Substitutions in a nanobody against a TtsA-like glycoside hydrolase family 108 protein

The target was a TtsA-like glycoside hydrolase family 108 domain-containing protein, possibly just one domain of it: MAYFGDAFKKLSIKEGGYVNDKDDAGGETYRGISRKYNPTWQGWTMIDSYKKHYIVGSKEFKSKLDNDVQLQKLVWEKYKIDYWDVFELDDFNSQRVAEQLFDTNVNCGQVAAIKMAQRVLGLKETGRWNLDLLNKLIEIKD

The starting nanobody, numbered sequentially along the chain, was: DVQLQASGGGSVQAGGSLRLSCVASQNSSRIKSAGWYRQVPGSQRERVALIVKKNKSLAGSVEGRFTISRDNAKNSIYLQMNNLKPEDSAVYYCRARGGESYWGQGTQVTVSS

Co-folded model of the target and the binder:
Amino acid sequence: MAYFGDAFKKLSIKEGGYVNDKDDAGGETYRGISRKYNPTWQGWTMIDSYKKHYIVGSKEFKSKLDNDVQLQKLVWEKYKIDYWDVFELDDFNSQRVAEQLFDTNVNCGQVAAIKMAQRVLGLKETGRWNLDLLNKLIEIKD
Amino acid sequence: DVQLQASGGGSVQAGGSLRLSCVASQNSSRIKSAGWYRQVPGSQRERVALIVKKNKSLAGSVEGRFTISRDNAKNSIYLQMNNLKPEDSAVYYCRARGGESYWGQGTQVTVSS
């Protein structure tokens, strides 16, 4: 069984907090989660509440966000659902393989992660996910 | 906490159809991943169908015969099983994930020759 918490710790070391660069196409983001691509994410409701009481972008504003336990849980859940659960990584026998798929999915995209998995198994790199591929990946041991 | 109730199993002749239902008790908006598993006595549970967000996946042995779907308004996940074969006989379990993982109690499917 693979553990998301261990994979997320390794990933989140590299993620910044609140950013809203007006010159960046990504726009407003929190820990790598953009409002543009995630407009209904509940974390934005919490962040917007803080905007009523703190100067947006100030050190105090960023500190309040980073120390909000509920906001951090929402970030954790967002990454697990979008990048981990799509591959059923909890069920993997190899933590290393699960972490590689997760990291590649986050940094390079889902198709790249699928092709990497297919290459490890000596399969044609179609980039298409199915349960037969999943069942083969789960059986990999460290 | 989410409780899952699976139903719709039964006995059918080969070539027949069944529709399994899995109803979540509450908080279905947090459920992002759901699926169906099956188990024969003495064997491990095998994955039959998975739905993650909008993506649907099937085991190769049931591809073209089974369809998974989800109805968020009814907090329900369905498995439509067509052209059933004796090797499809098993107890079918639904599973849901949204941070935690939840299992239904299972429903028996028996396909006779």

However plausible they look, all the structures and binding effects described here were computed, not measured.

1. The first candidate, p.Arg30His in the binder's CDR1, was predicted to be neutral. The starting design had no reliably modelled binding orientation, and the new histidine made no consistent contact with the target, so there was little to read into the loss of charge. The starting design remained the running best.

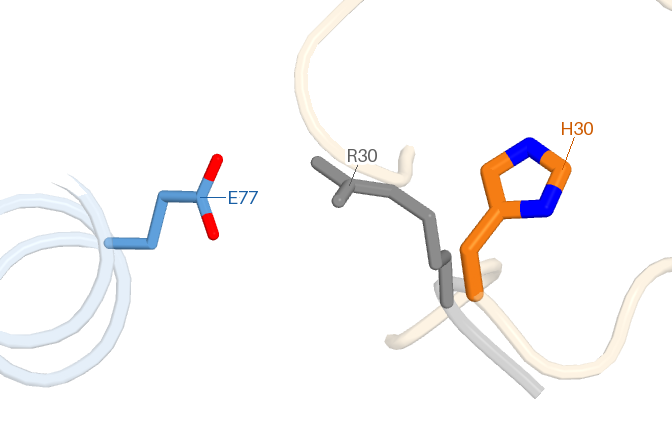
The p.Arg30His substitution near target Glu77, with the old side chain in gray, the new one in orange and the target in blue. Each close-up shows one of several predicted models, with close polar atoms joined by dashes; the discussion ignores those that don't recur across predictions.

2. With p.Val52Thr in CDR2, predicted binding was reduced. Threonine has nearly the shape of valine but replaces a methyl with a hydroxyl, so the result may reflect a preference for a nonpolar side chain. Neither version could be placed dependably on the target, leaving no contacts to check this against.

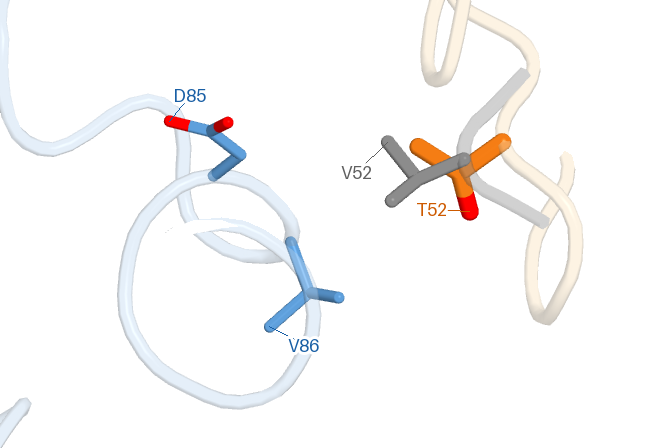
The p.Val52Thr substitution with target Asp85 and Val86.

3. The CDR2 substitution p.Leu50Asp scored below the running best. The binding orientation again stayed unresolved. Exchanging a hydrophobic side chain for a shorter, negatively charged one could have cost nonpolar contact or introduced repulsion, but the models could not distinguish these explanations.

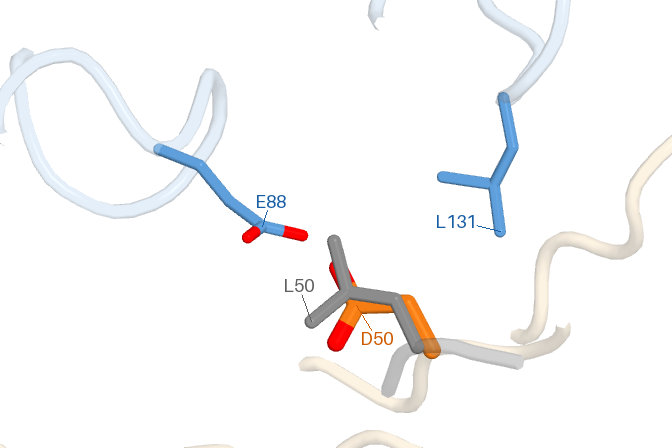
The p.Leu50Asp substitution with target Glu88 and Leu131.

4. Predicted binding was essentially unchanged by p.Ser57Val, also in CDR2. A small branched hydrophobe in place of serine did not settle the nanobody into a clear position, and the starting sequence was kept.

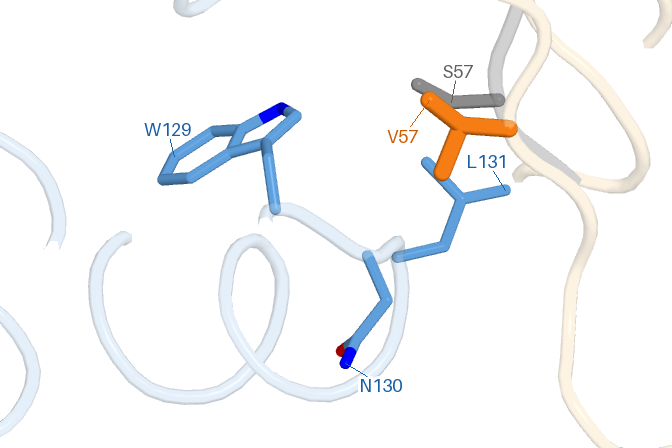
The p.Ser57Val substitution with target Trp129, Asn130 and Leu131.

5. This candidate combined p.Lys32Arg in CDR1 with p.Ser57Met in CDR2, and it outperformed the running best in silico. A defined complex now emerged, in which binder Arg32 rested against target Ile81 and binder Met57 lay along target Trp129, Asn130 and Leu131. Methionine's long, flexible, nonpolar side chain plausibly suited that partly hydrophobic patch, while arginine offered a broad surface to the isoleucine. Because they arrived together, neither substitution could be given the credit. Both were carried forward.

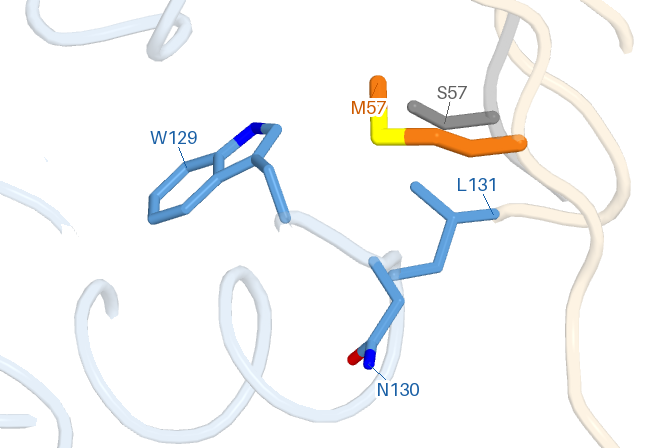
The p.Ser57Met substitution with target Trp129, Asn130 and Leu131.

6. Next came p.Met57Asp, which was predicted to be strongly deleterious. Methionine had covered target Trp129, Asn130 and Leu131, whereas with aspartate the complex was no longer well defined. A short carboxylate is costly to bury beside tryptophan and leucine. Together with the neutral valine result, this suggested that the position needed reach as well as nonpolar character. Met57 stayed.

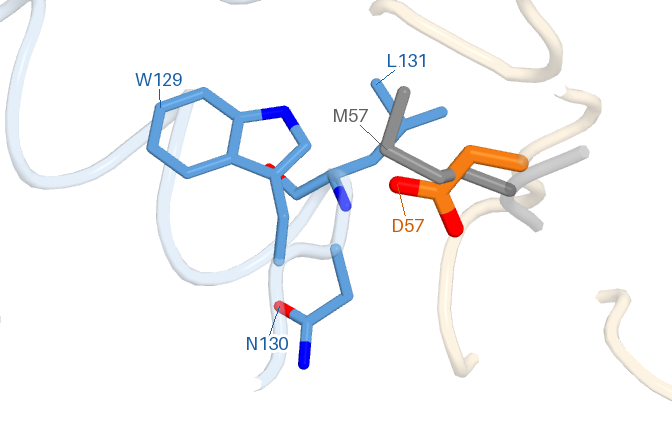
The p.Met57Asp substitution with target Trp129, Asn130 and Leu131.

7. The pair p.Ser33Asp in CDR1 and p.Ala59Tyr in CDR2 scored far below the running best. Binder Ser33 had hydrogen-bonded to target Glu88, and binder Ala59 had only grazed target Leu131; the variant had no trustworthy orientation. Aspartate might have repelled the glutamate, and tyrosine might have been too bulky, but this candidate could not separate the effects. Both were dropped.

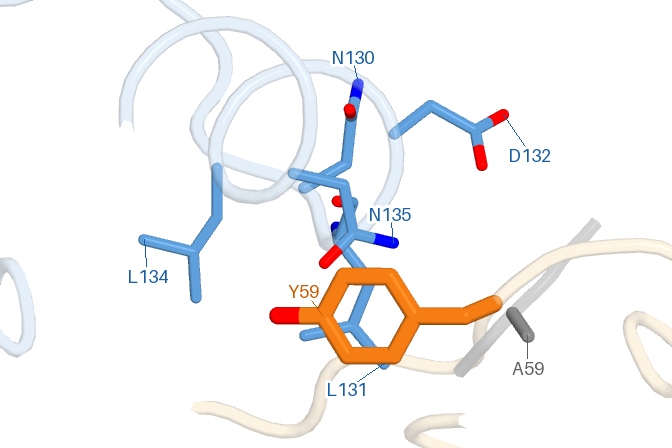
The p.Ala59Tyr variant laid onto the earlier design's pose, with target Asn130, Leu131, Asp132, Leu134 and Asn135.

8. In CDR3, p.Arg95His was expected to reduce affinity. The arginine had formed a salt bridge with target Asp91, and without it the nanobody's placement became uncertain. Histidine is shorter and mostly uncharged at neutral pH, which probably made it a poor partner for the aspartate. Arg95 was retained.

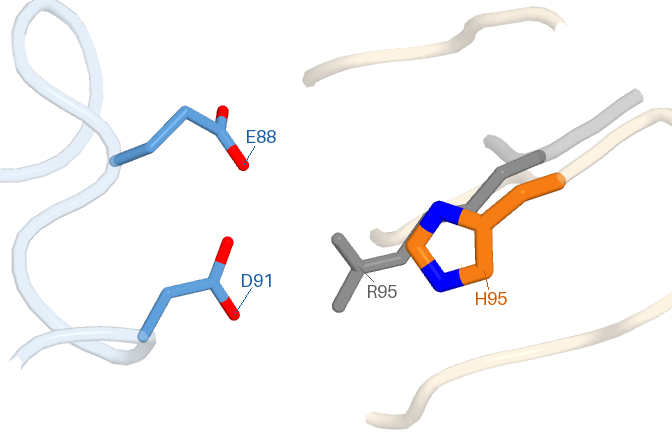
The p.Arg95His substitution with target Glu88 and Asp91.

9. On its own, p.Ala59Phe greatly reduced predicted binding. Alanine's light contact with target Leu131 gave way to a complex that could not be modelled reliably. A lightly touching residue does not necessarily have empty space beside it, and there was probably no room here for an aromatic ring. That reading also fitted the tyrosine candidate, without clearing p.Ser33Asp of a share in its decline.

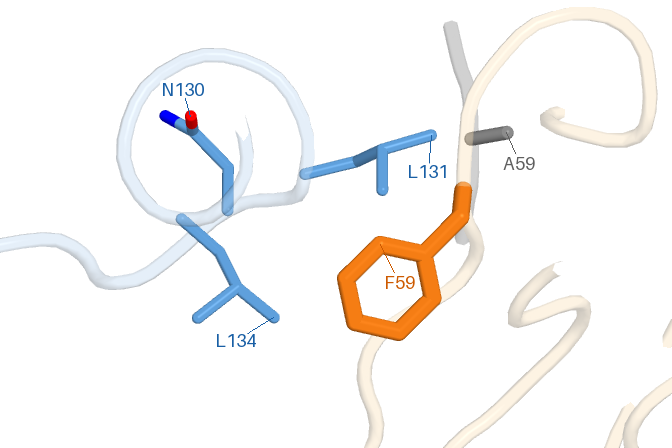
The p.Ala59Phe substitution with target Asn130, Leu131 and Leu134.

10. The CDR2 substitution p.Lys56Phe was predicted to be beneficial. Neither lysine nor phenylalanine made lasting contact with the target, although binder Arg32 gained a contact with target Asp85. An indirect effect on loop conformation was possible, but the contacts at position 56 did not explain the gain. Phe56 joined Arg32 and Met57 in the running best.

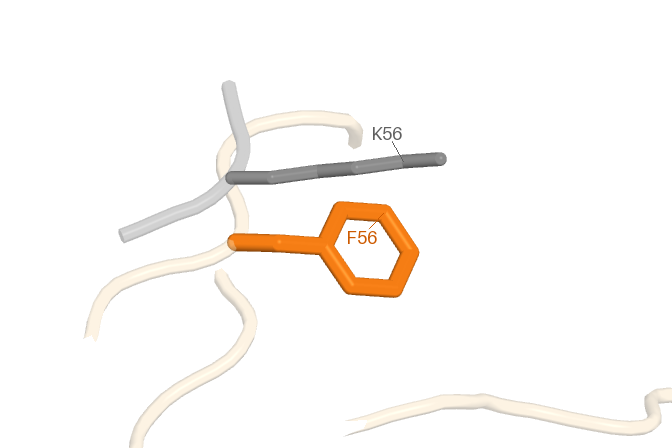
The p.Lys56Phe substitution, with no target residue close enough to be drawn.

11. A candidate carrying p.Val52Lys underperformed by a wide margin in silico. Binder Val52 had sat against target Glu88, and the lysine variant lost its defined orientation. A positive charge near a glutamate might look attractive, but the valine had apparently supplied a close nonpolar fit. Since threonine had also scored lower, a compact hydrophobe seemed to be preferred, and Val52 was kept.

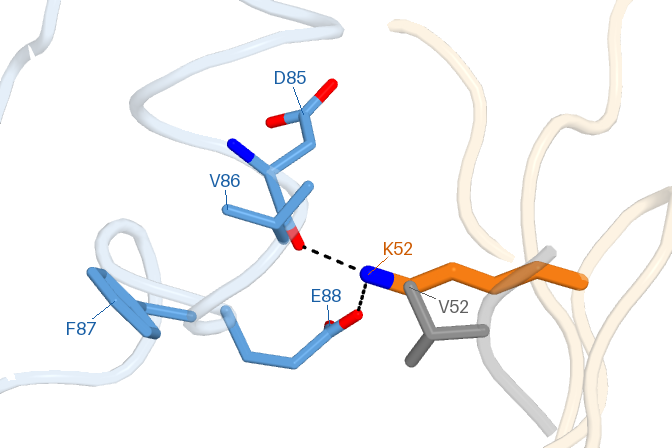
The p.Val52Lys substitution with target Asp85, Val86, Phe87 and Glu88.

12. Predicted binding was improved by p.Leu58Val in CDR2. Both leucine and valine merely brushed target Leu131, so the contacts offered no explanation. The smaller, beta-branched residue may have suited the local backbone better, though that was only a guess. Val58 was carried into the running best.

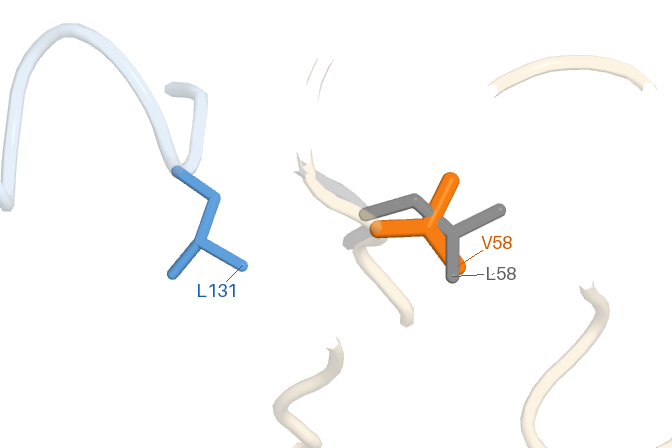
The p.Leu58Val substitution with target Leu131.

13. The CDR3 substitution p.Arg97Leu was expected to reduce affinity sharply. Binder Arg97 had made salt bridges with target Asp85, Glu88 and Asp90, while lying near the like charge of target Lys80. Leucine kept only an uncharged contact with Asp85. Binder Arg95 picked up a salt bridge to Glu88, but binder Val52 lost its contact there. Pairing with the acidic cluster apparently mattered far more than any repulsion from Lys80, and Arg97 stayed.

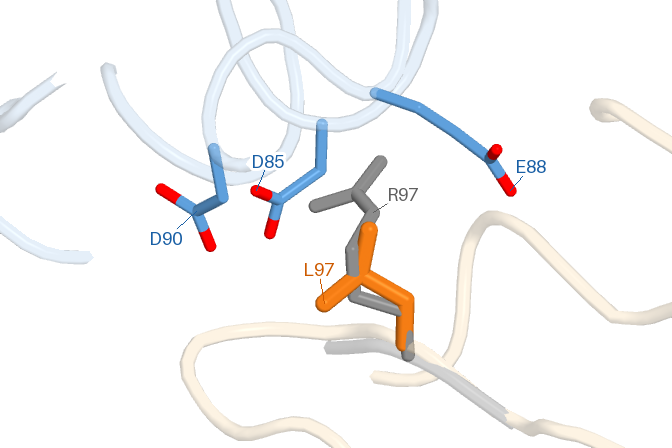
The p.Arg97Leu substitution, with the old binder laid onto the new pose beside target Asp85, Glu88 and Asp90.

14. With p.Arg95Lys, the nanobody scored below the running best. Lysine preserved the salt bridge to target Asp91, but binder Arg32 lost its contact with target Asp85, and the binder's framework residue Arg47 lost its hydrogen bond to target Asn135. Charge alone therefore seemed insufficient. Given the histidine result too, arginine's reach and flat guanidinium group may have helped hold the wider interface in register. The substitution was discarded.

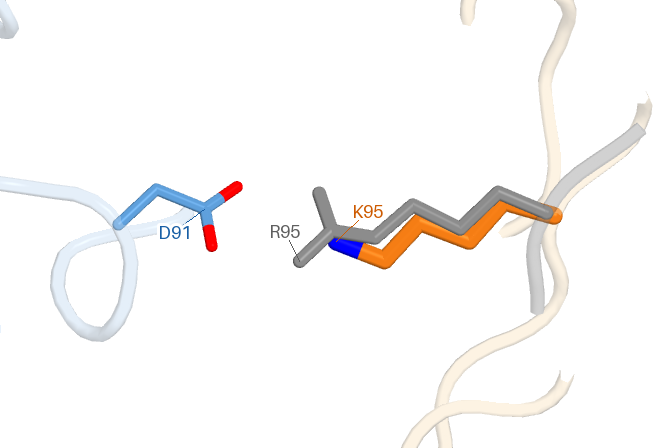
The p.Arg95Lys substitution with target Asp91.

15. The substitution p.Leu50Gly was predicted to be highly deleterious. Binder Leu50 had nestled against target Glu88 and Leu131, whereas glycine kept only a faint contact with Leu131. New salt bridges joined binder Arg47 to target Glu88 and binder Arg97 to target Asp91, and Arg97 no longer lay near Lys80. However, the Arg32 contact with Asp85 and the Arg47 hydrogen bond to Asn135 disappeared. The extra charge pairs evidently did not make up for the missing side chain, so Leu50 remained.

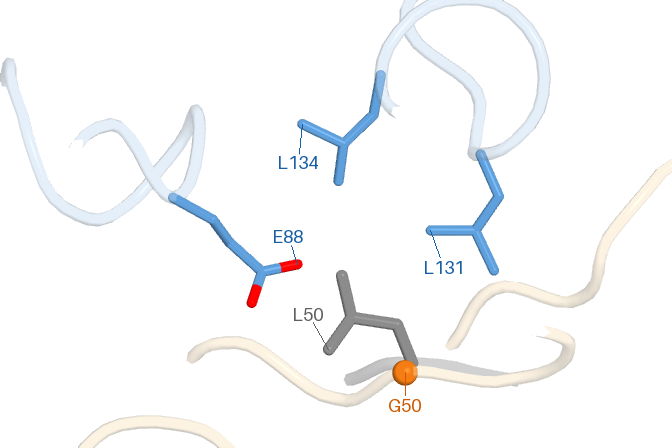
The p.Leu50Gly substitution with target Glu88, Leu131 and Leu134.

16. The isomeric swap p.Leu50Ile scored far below the running best. Isoleucine still contacted target Glu88 and Leu131, but its neighbours shifted: binder Arg47 left Leu131, Val52 left Glu88, and Gly60 lost its backbone hydrogen bond to target Asp132. Binder Arg32 and Arg97 gained salt bridges with target Glu77 and Asp91, respectively, while binder Lys53 came close to the like charge of target Lys78. Branching nearer the backbone probably altered how the surfaces met, suggesting that shape mattered as well as hydrophobicity. Leucine was kept.

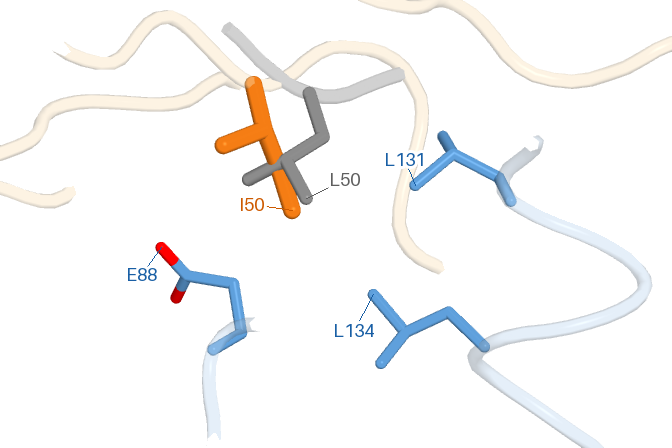
The p.Leu50Ile substitution with target Glu88, Leu131 and Leu134.

17. For p.Leu50His, predicted binding was reduced. Histidine maintained contact with target Glu88 and Leu131 and added a hydrogen bond to Glu88, but binder Arg47 lost its bond to Asn135 and Val52 lost its contact with Glu88. The decline was smaller than with glycine or isoleucine, perhaps because histidine filled the space while branching at the same carbon as leucine. Aspartate shares that branch point and had also scored lower, so leucine's nonpolar tip probably counted too. The running best was unchanged.

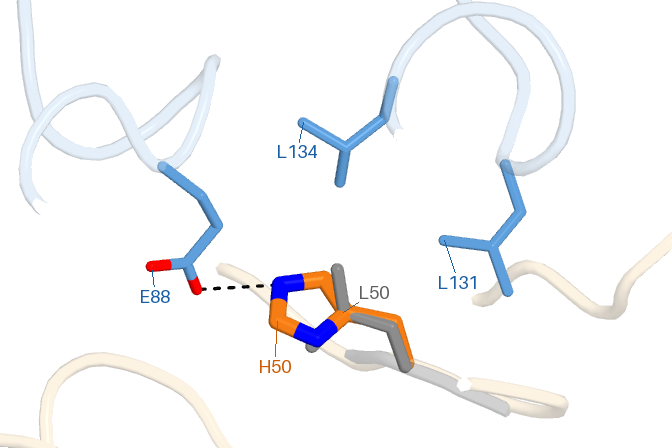
The p.Leu50His substitution with target Glu88, Leu131 and Leu134.

18. Together, p.Ser33Asn and p.Met57Thr underperformed badly in silico. Binder Asn33 kept the hydrogen bond to target Glu88 and added one to the backbone of Asp85. Binder Thr57, however, lost methionine's contact with Trp129 and only skimmed Asn130 and Leu131. The Arg32 contact with Asp85 and the Val52 contact with Glu88 also vanished. The shorter residue at 57 was a plausible cause, but asparagine might equally have displaced its neighbours, and neither was tested alone. Neither was adopted.

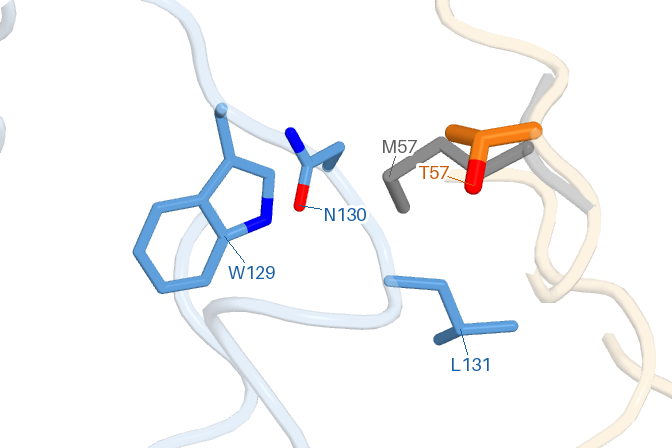
The p.Met57Thr substitution with target Trp129, Asn130 and Leu131.

The overall best design was candidate 12, carrying p.Lys32Arg, p.Lys56Phe, p.Ser57Met and p.Leu58Val. It scored far above the starting nanobody, although its predicted interface was only moderately confident.

Its sequence was: DVQLQASGGGSVQAGGSLRLSCVASQNSSRIRSAGWYRQVPGSQRERVALIVKKNFMVAGSVEGRFTISRDNAKNSIYLQMNNLKPEDSAVYYCRARGGESYWGQGTQVTVSS

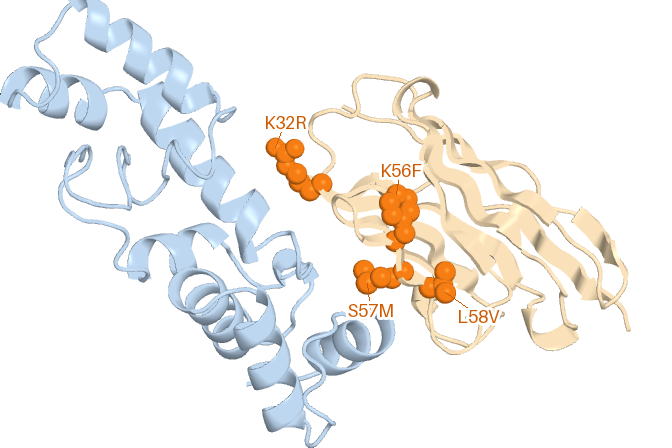
The whole final complex, with the target in pale blue, the binder in pale orange and the side chains that differ from the start as orange spheres.

On this target, the predictions favored positive side chains facing an acidic surface. Binder Arg97 paired with target Asp85, Glu88 and Asp90, and binder Arg95 with Asp91, where neither lysine nor histidine did as well. Binder Lys53 paired with target Asp82, while Arg47 bridged to Asp91, contacted Leu131 and hydrogen-bonded to Asn135. Those two residues, like the Gly60 backbone bond to target Asp132, were never varied. Binder Arg32 lay against target Ile81 and Asp85, and the small, polar Ser33 hydrogen-bonded to Glu88, though both positions were changed only in paired substitutions.

Alongside the charges, the predictions favored closely fitted nonpolar residues on the binder: leucine at 50 against target Glu88 and Leu131, compact valine at 52 against Val86 and Glu88, and long, flexible methionine at 57 across Trp129, Asn130 and Leu131. Phe56 and Val58 helped for reasons the contacts did not reveal. The changes to avoid were aromatic bulk at 59, short polar residues at 57, polar or charged ones at 52, altered shape or polarity at 50, and loss of arginine at 95 or 97. A new hydrogen bond or salt bridge did not rescue predicted binding when the surrounding fit was disturbed.